Interviewer: This nanobody covers a face of the Prevotellaceae heavy metal-associated domain protein made of strands, nearby loops and the side of a helix.

The target sequence is MKKMVLALAALLCMGAANAKTVKTTFEVNGNCENMCKPTIEKAAQRVPGVVSAKWNVKTHQLSLVYNDTQTSPEKVQKAIAAKGYDAGKVRATDAAYNSLHKCCQYKRK

The starting nanobody is QLQLVESGGGLVQAGGSMRLSCAASRNIDDFDIGWHRQAPGKQRELVAKINDDIAGYADSVKGRFTISRDNTKNTVYLQMNSLKVEDTAVYYCAAVNEDDMILYWGQGTQVTVSS

Predicted starting complex, target first:
């Protein structure tokens, strides 16, 4: 039974079908756990094809698990930037950034 | 480690309903959980997910499918209503551990919708 379970797990890991759900990380600017983190994560999680998104306030890294035939990191970055947060290569508009609560207005590059 | 076992698949006529279950081998409170499907000749797609009790759906299933979770039973459900022939696929439960972002898959259950 363990042998057969391990073989099935190996087949699923080796199967081309599983390669469509991938993990990546990219920078998302933000400065607080209480307001930035839930806003950033919810914006990412609402993109169809995103399985999970977790943002670390200390490292500014967003970890993203997604289906690469349904979405892309760039689409997720655009969704986050629409909420006012610079994400990866996507800069939020000045209007979106300035609409952030003052405690969330990190210093932009 | 996390083991996921899907059940509840089978044959159903178009317009019918079916409920899938995904039983987890341990507590799933810290997991983001979703249902994926792979139709013959197509790539696997995410169709429903639940993150922190907030559900999300692919456009193709909105209004017809409902994901829910019972953490006391370590189980996630997919209620599928108004089934169409194009919903025919192998359905997989998947979970992501929020702490380390490790992805776990079930073995799948076949759903066949006949016209």
């Amino acid at each position: 039974m363990k042998k057969m379970v391990l073989a099935l797990a190996a087949l699923l890991c080796m199967g081309a079908a599983n390669a469509k759900t991938v993990k990546t990380t990219f920078e998302v600017n933000g400065n607080c756990e209480n307001m930035c983190k839930p806003t950033i994560e919810k914006a990412a999680q609402r993109v169809p094809g995103v399985v999970s998104a977790k943002w670390n306030v200390k490292t500014h890294q967003l970890s993203l698990v997604y289906n690469d035939t349904q979405t892309s990191p760039e689409k997720v970055q655009k969704a986050i930037a629409a909420k006012g947060y610079d994400a990866g290569k996507v800069r939020a508009t000045d209007a979106a950034y300035n609409s952030l609560h003052k405690c969330c207005q990190y210093k932009r590059k | 480690q996390l083991q996921l076992v899907e059940s509840g698949g089978g044959l159903v006529q178009a317009g019918g309903s079916m409920r899938l279950s995904c039983a987890a081998s341990r507590n799933i409170d810290d997991f983001d959980i979703g249902w994926h499907r792979q139709a013959p000749g197509k790539q696997r797609e995410l169709v429903a997910k639940i993150n922190d009790d907030i559900a999300g759906y692919a456009d193709s299933v909105k209004g017809r499918f409902t994901i829910s979770r019972d953490n006391t039973k370590n189980t996630v459900y997919l209620q599928m209503n108004s089934l169409k022939v194009e919903d025919t696929a192998v359905y997989y439960c998947a979970a992501v551990n929020e702490d380390d972002m490790i992805l776990y898959w079930g073995q799948g259950t076949q759903v066949t919708v006949s016209s």

How do the two meet?

Designer: The complexes are predicted, and every effect on binding is judged from those models rather than measured. Numbering is sequential along each chain, with no antibody scheme.

The binder's Asp32, in CDR1, packs against target Ser52 and hydrogen bonds to it. In CDR2, Lys49 and Asn51 bond to the target backbone, while Val96, Met101 and Leu103 of CDR3 lie on the strands. Framework residues, including Leu46 and Trp105, extend the footprint.

Interviewer: Taking that as the template, meaning the best design so far, what does tryptophan in place of Asp32 do?

Designer: It brings a large predicted loss. The model no longer places the binder reliably, so there are no new contacts to examine. The bulky indole may not fit where the short aspartate meets target Ser52.

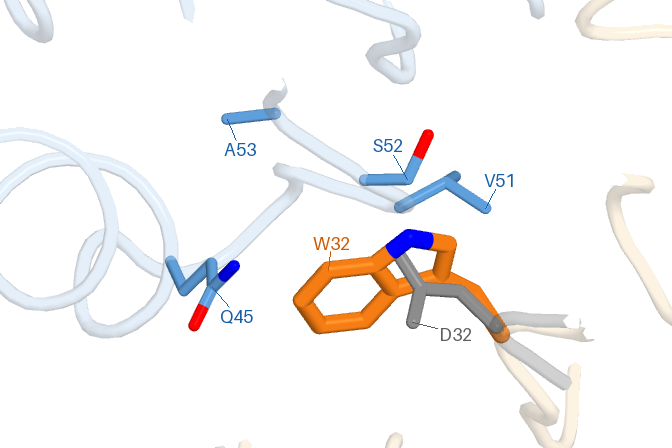
Tryptophan in place of Asp32 near target Val51, Ser52 and Ala53, with the old side chain gray, the new one orange and target residues blue. Each close-up shows one of several predicted models, with close polar atoms joined by dashes; a bond that most other predictions lack is treated as absent in the text.

Interviewer: What about phenylalanine in place of Asp32, with glycine in place of Asp53 in CDR2?

Designer: That variant is far less likely to bind, by the model, and its pose is uncertain. Phenylalanine cannot make aspartate's hydrogen bond to target Ser52, whereas binder Asp53 has no steady contact to lose. That suggests position 32, though this pair cannot separate the effects.

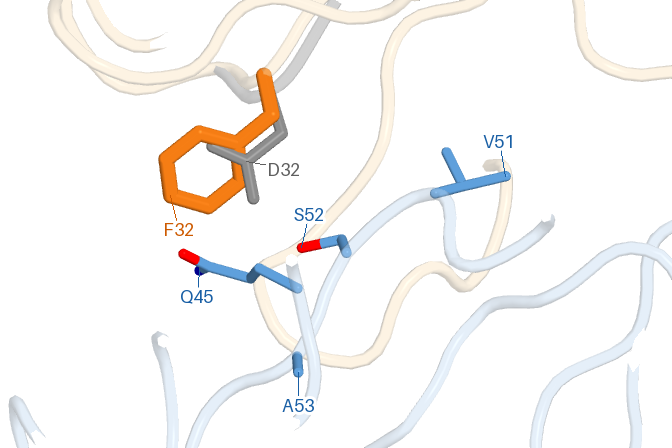
Phenylalanine in place of Asp32, overlaid on the template pose near target Val51 and Ser52.

Interviewer: And lysine in place of Asp32?

Designer: The modelled interface deteriorates sharply, leaving no dependable arrangement. Lysine is polar, but it is longer than aspartate and opposite in charge, so polarity alone seems insufficient beside target Ser52.

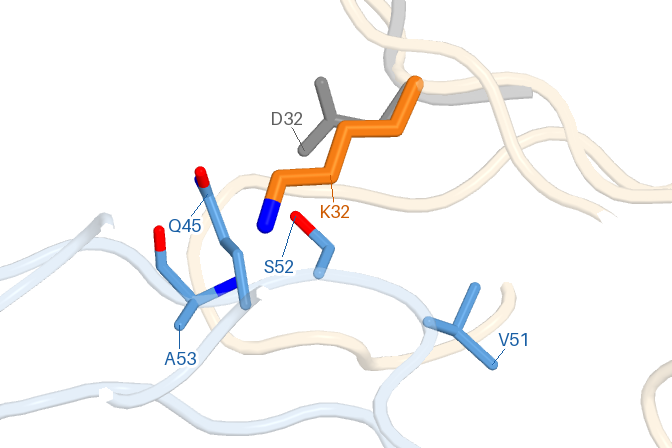
Lysine in place of Asp32, overlaid on the template pose near target Ser52 and Ala53.

Interviewer: In CDR3, what comes of threonine in place of Met101?

Designer: A predicted loss. Methionine's flexible chain spreads across target Lys23, Ser52, Lys54 and Ser63. Threonine keeps only Lys23, and although it adds a hydrogen bond there, it appears too short to cover the patch.

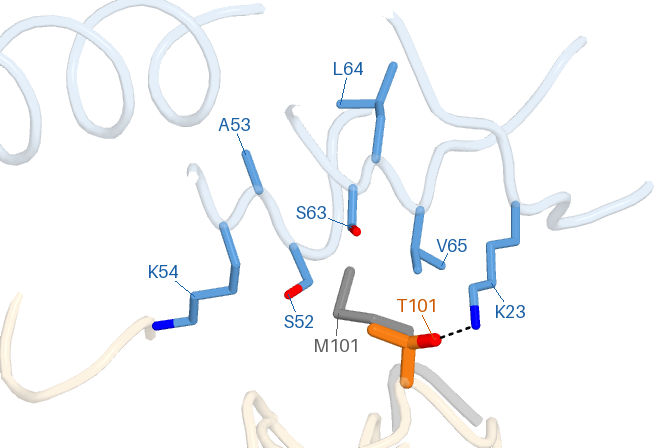
Threonine in place of Met101, with target Lys23, Ser52, Lys54 and Ser63.

Interviewer: How does phenylalanine in place of Asp32 fare alone?

Designer: The predicted loss is large, and no trustworthy pose emerges. Replacing target Ser52's small polar partner with this ring is therefore enough to disrupt the model, even with binder Asp53 intact.

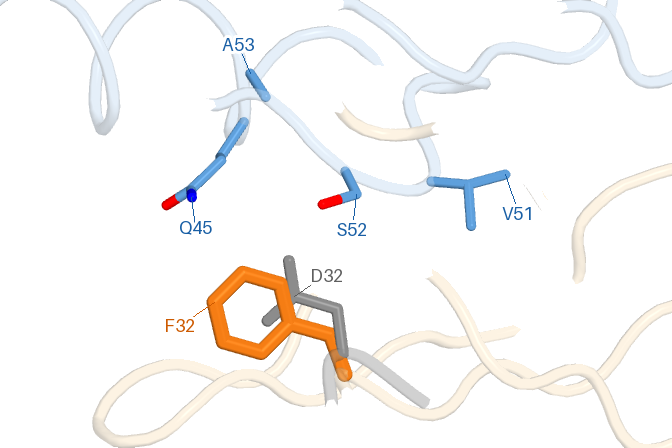
Phenylalanine alone in place of Asp32, overlaid on the template pose near target Gln45 and Ser52.

Interviewer: What happens with proline in place of Ile54 in CDR2 and aspartate in place of Glu98 in CDR3?

Designer: The modelled interface deteriorates. Asp98 forms a salt bridge with target Lys54, which glutamate only grazes, but proline gives up isoleucine's packing against Lys42 on the target helix. In the framework, Arg44 loses its hydrogen bond to target Asn18, and Gln43 shifts from target Lys20 to Ala19. Neither substitution can be blamed individually.

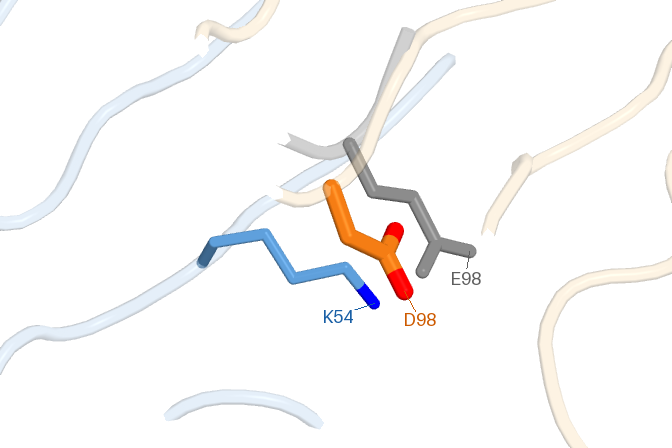
Aspartate in place of Glu98, beside target Lys54.

Interviewer: And aspartate in place of Lys49, together with glutamine in place of Met101?

Designer: By the model, binding becomes much less likely, with no settled placement. Binder Lys49 donates hydrogen bonds to the backbone of target Gln45 and Val50, which a carboxylate cannot do. Glutamine also puts a polar amide where methionine packs on the strands. Either change, or both, could be responsible.

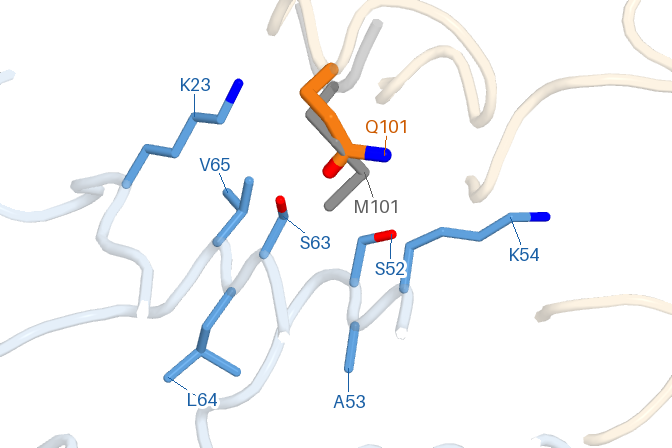
Glutamine in place of Met101, overlaid on the template pose near target Lys23, Lys54 and Ser63.

Interviewer: Suppose phenylalanine in place of Asp32 comes with serine in place of Asn97, in CDR3?

Designer: Again there is a large predicted loss and an unreliable pose. Binder Asn97 has no steady target contact, and serine there does not make up for the phenylalanine.

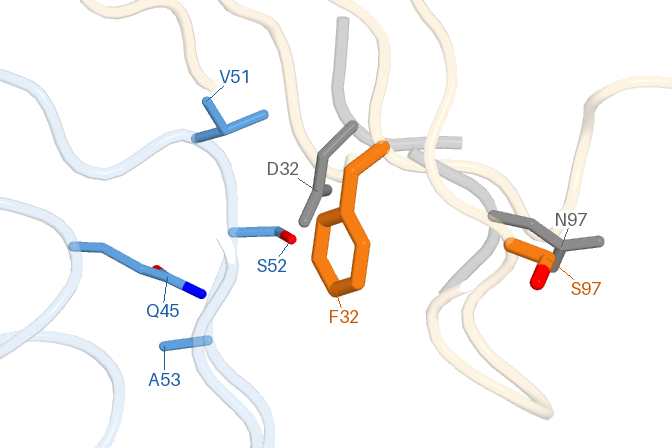
Phenylalanine in place of Asp32 and serine in place of Asn97, with target Val51, Ser52 and Ala53.

Interviewer: What does arginine in place of Glu98 do?

Designer: The modelled interface improves, and this variant becomes the template. Where glutamate only brushes target Lys54, Arg98 makes a backbone hydrogen bond to it and a salt bridge to Glu41 on the target helix. Length and positive charge probably work together to reach that acid.

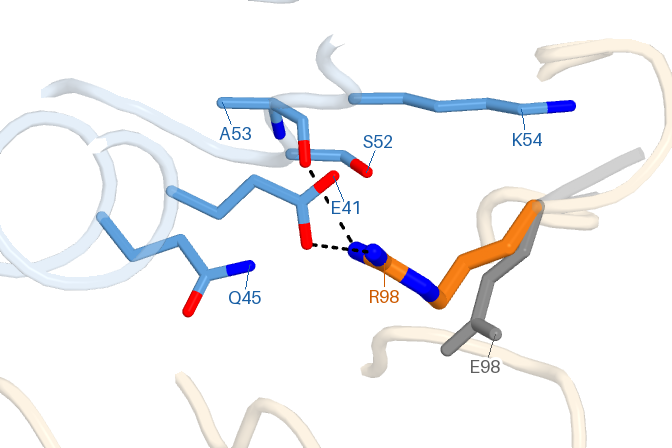
Arginine in place of Glu98, with target Glu41, Gln45 and Lys54.

Interviewer: Next to it, what about glutamate in place of Asp99?

Designer: That is a predicted gain, and it joins Arg98 in the template. Both residues carry the same charge and make the same backbone hydrogen bond to target Lys54, so the contacts do not explain the benefit.

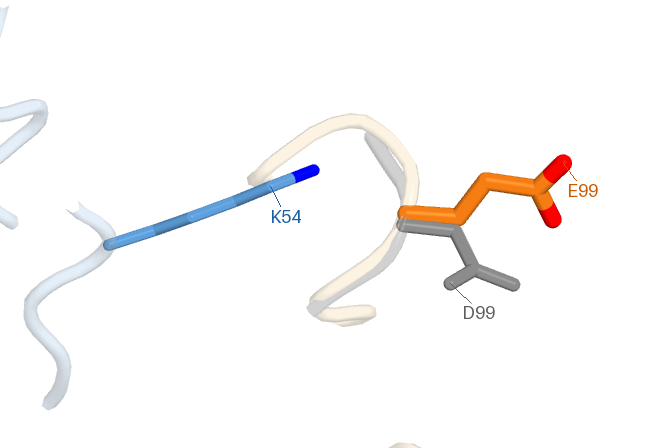
Glutamate in place of Asp99, beside target Lys54.

Interviewer: And tyrosine in place of Met101?

Designer: The modelled interface deteriorates greatly. Tyrosine still touches target Lys23 and Ser63, but loses Ser52, Ala53 and Lys54, all of which methionine covers in this template. Binder Arg98 also loses its salt bridge, and both it and Glu99 lose their backbone bonds to target Lys54. The rigid ring may displace this stretch of CDR3.

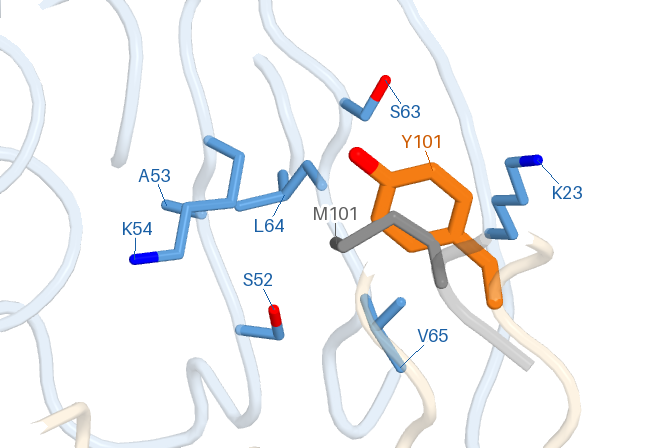
Tyrosine in place of Met101, with target Lys23, Ser52, Lys54 and Ser63.

Interviewer: In CDR2, what follows from glycine in place of Asp52?

Designer: The prediction is essentially unchanged, and the template keeps aspartate. Neither residue has a steady target contact, which fits the neutral result.

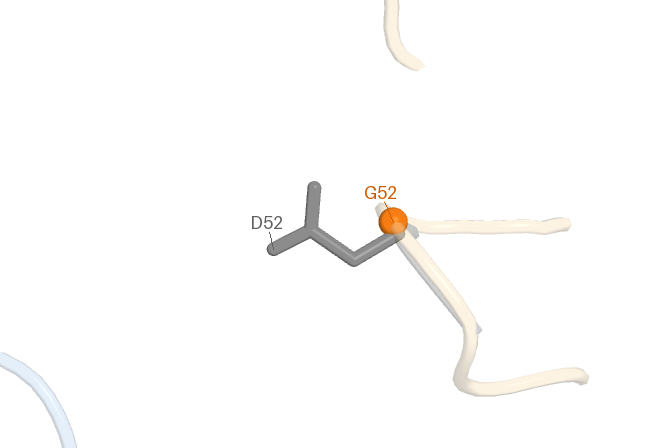
Glycine in place of binder Asp52, with no target residue close enough to draw.

Interviewer: What about leucine in place of Ile33 in CDR1, plus proline in place of Ala55 in CDR2?

Designer: This variant is more likely to bind, by the model, and both substitutions enter the template. Neither position steadily touches the target before or after, so contacts offer no explanation. Leucine might adjust internal packing and proline might stiffen its loop, but these are guesses, and the credit belongs to the pair.

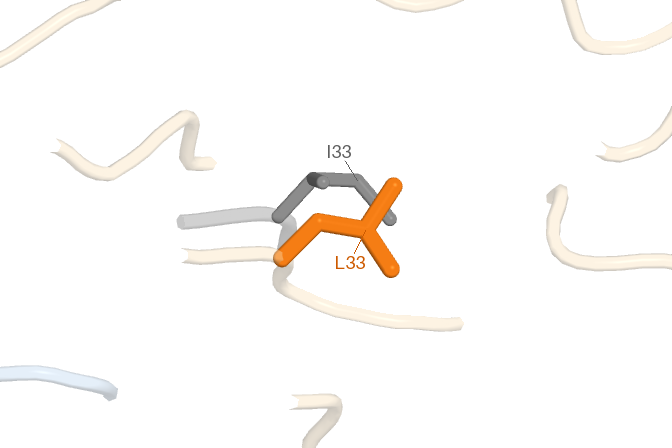
Leucine in place of Ile33, with no target residue close enough to draw.

Interviewer: How does glutamine in place of Asp32 compare?

Designer: It gives a large predicted loss. Glutamine preserves the hydrogen bond to target Ser52 but not the packing. Taken with tryptophan, phenylalanine and lysine, this suggests that the site depends on aspartate's compactness, its negative charge, or both.

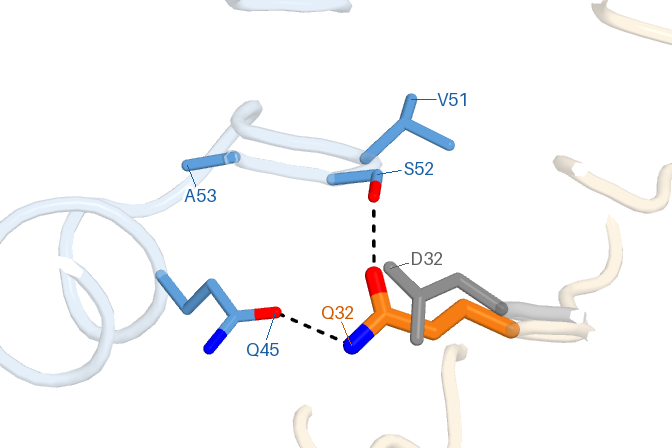
Glutamine in place of Asp32, with target Val51, Ser52 and Ala53.

Interviewer: And tyrosine in place of Asn51, with aspartate in place of Arg98?

Designer: Binding is far less likely, by the model. Tyrosine stays against target Gln45 and hydrogen bonds to target Glu41 and Lys54, but drops asparagine's bond to the backbone of target Val51.

Asp98 forms a salt bridge with target Lys54, as does binder Asp32, and arginine's like-charge approach to target Lys37 disappears. But so do its bridge to target Glu41 and its hydrogen bonds to Ala53 and Lys54. Binder Glu99, Met101 and Trp105 lose contacts too. The new polar pairings apparently fail to compensate, though each substitution's share is unknown.

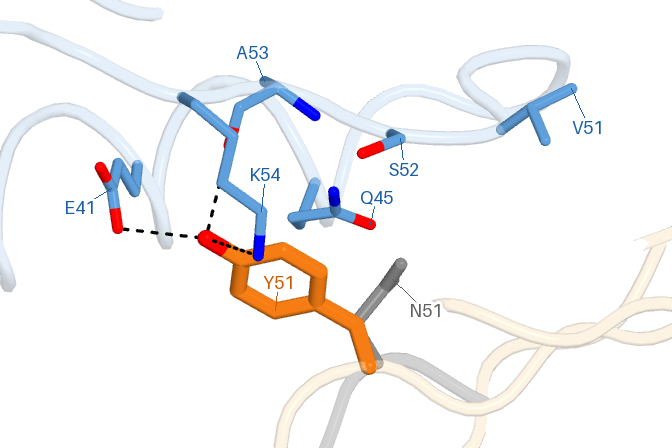
Tyrosine in place of Asn51, with target Glu41, Gln45, Val51 and Lys54.

Interviewer: What happens with aspartate in place of both Asn51 and Ile54?

Designer: The modelled interface deteriorates markedly. Asp54 makes salt bridges with target Lys42 and Arg46, where the template's isoleucine only skims Lys42. Asp51 still rests on target Gln45 but loses the bond to the Val51 backbone, plausibly because it lacks asparagine's amide donor. Binder Lys49 and Arg98 also lose their bonds to the backbone of target Val50 and Ala53, respectively. These losses may outweigh the added charge pairs, but neither substitution is tested alone.

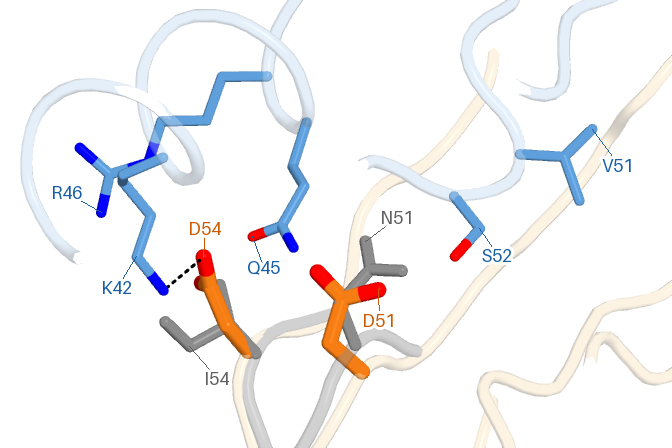
Aspartate in place of both Asn51 and Ile54, with target Lys42, Gln45, Arg46 and Val51.

Interviewer: Which design is best overall?

Designer: The template carrying Leu33, Pro55, Arg98 and Glu99, which shows a large predicted gain over the start and a confidently modelled interface.

Its sequence is QLQLVESGGGLVQAGGSMRLSCAASRNIDDFDLGWHRQAPGKQRELVAKINDDIPGYADSVKGRFTISRDNTKNTVYLQMNSLKVEDTAVYYCAAVNREDMILYWGQGTQVTVSS

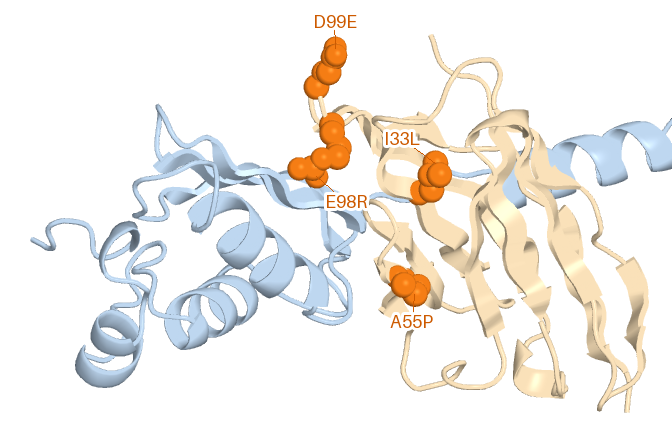
The whole final complex, with the target pale blue, the binder pale orange and side chains that differ from the start as orange spheres.

Interviewer: So what does this target want from a binder?

Designer: The predictions favor a short aspartate at binder position 32 against target Ser52, a flexible methionine at 101 across the strands, and a long, positive arginine at 98 reaching target Glu41. They favor keeping the binder's Lys49 and Asn51 as donors to the target backbone, although that evidence comes from paired substitutions. Binder Leu46, Val96, Leu103 and Trp105 supply the surrounding hydrophobic packing and are never varied. Glu99 and the Leu33 and Pro55 pair help for reasons the contacts leave open.

The predictions argue against larger residues at 32, against a short or aromatic one at 101, and against accepting new salt bridges at the cost of existing packing and hydrogen bonds to the target backbone.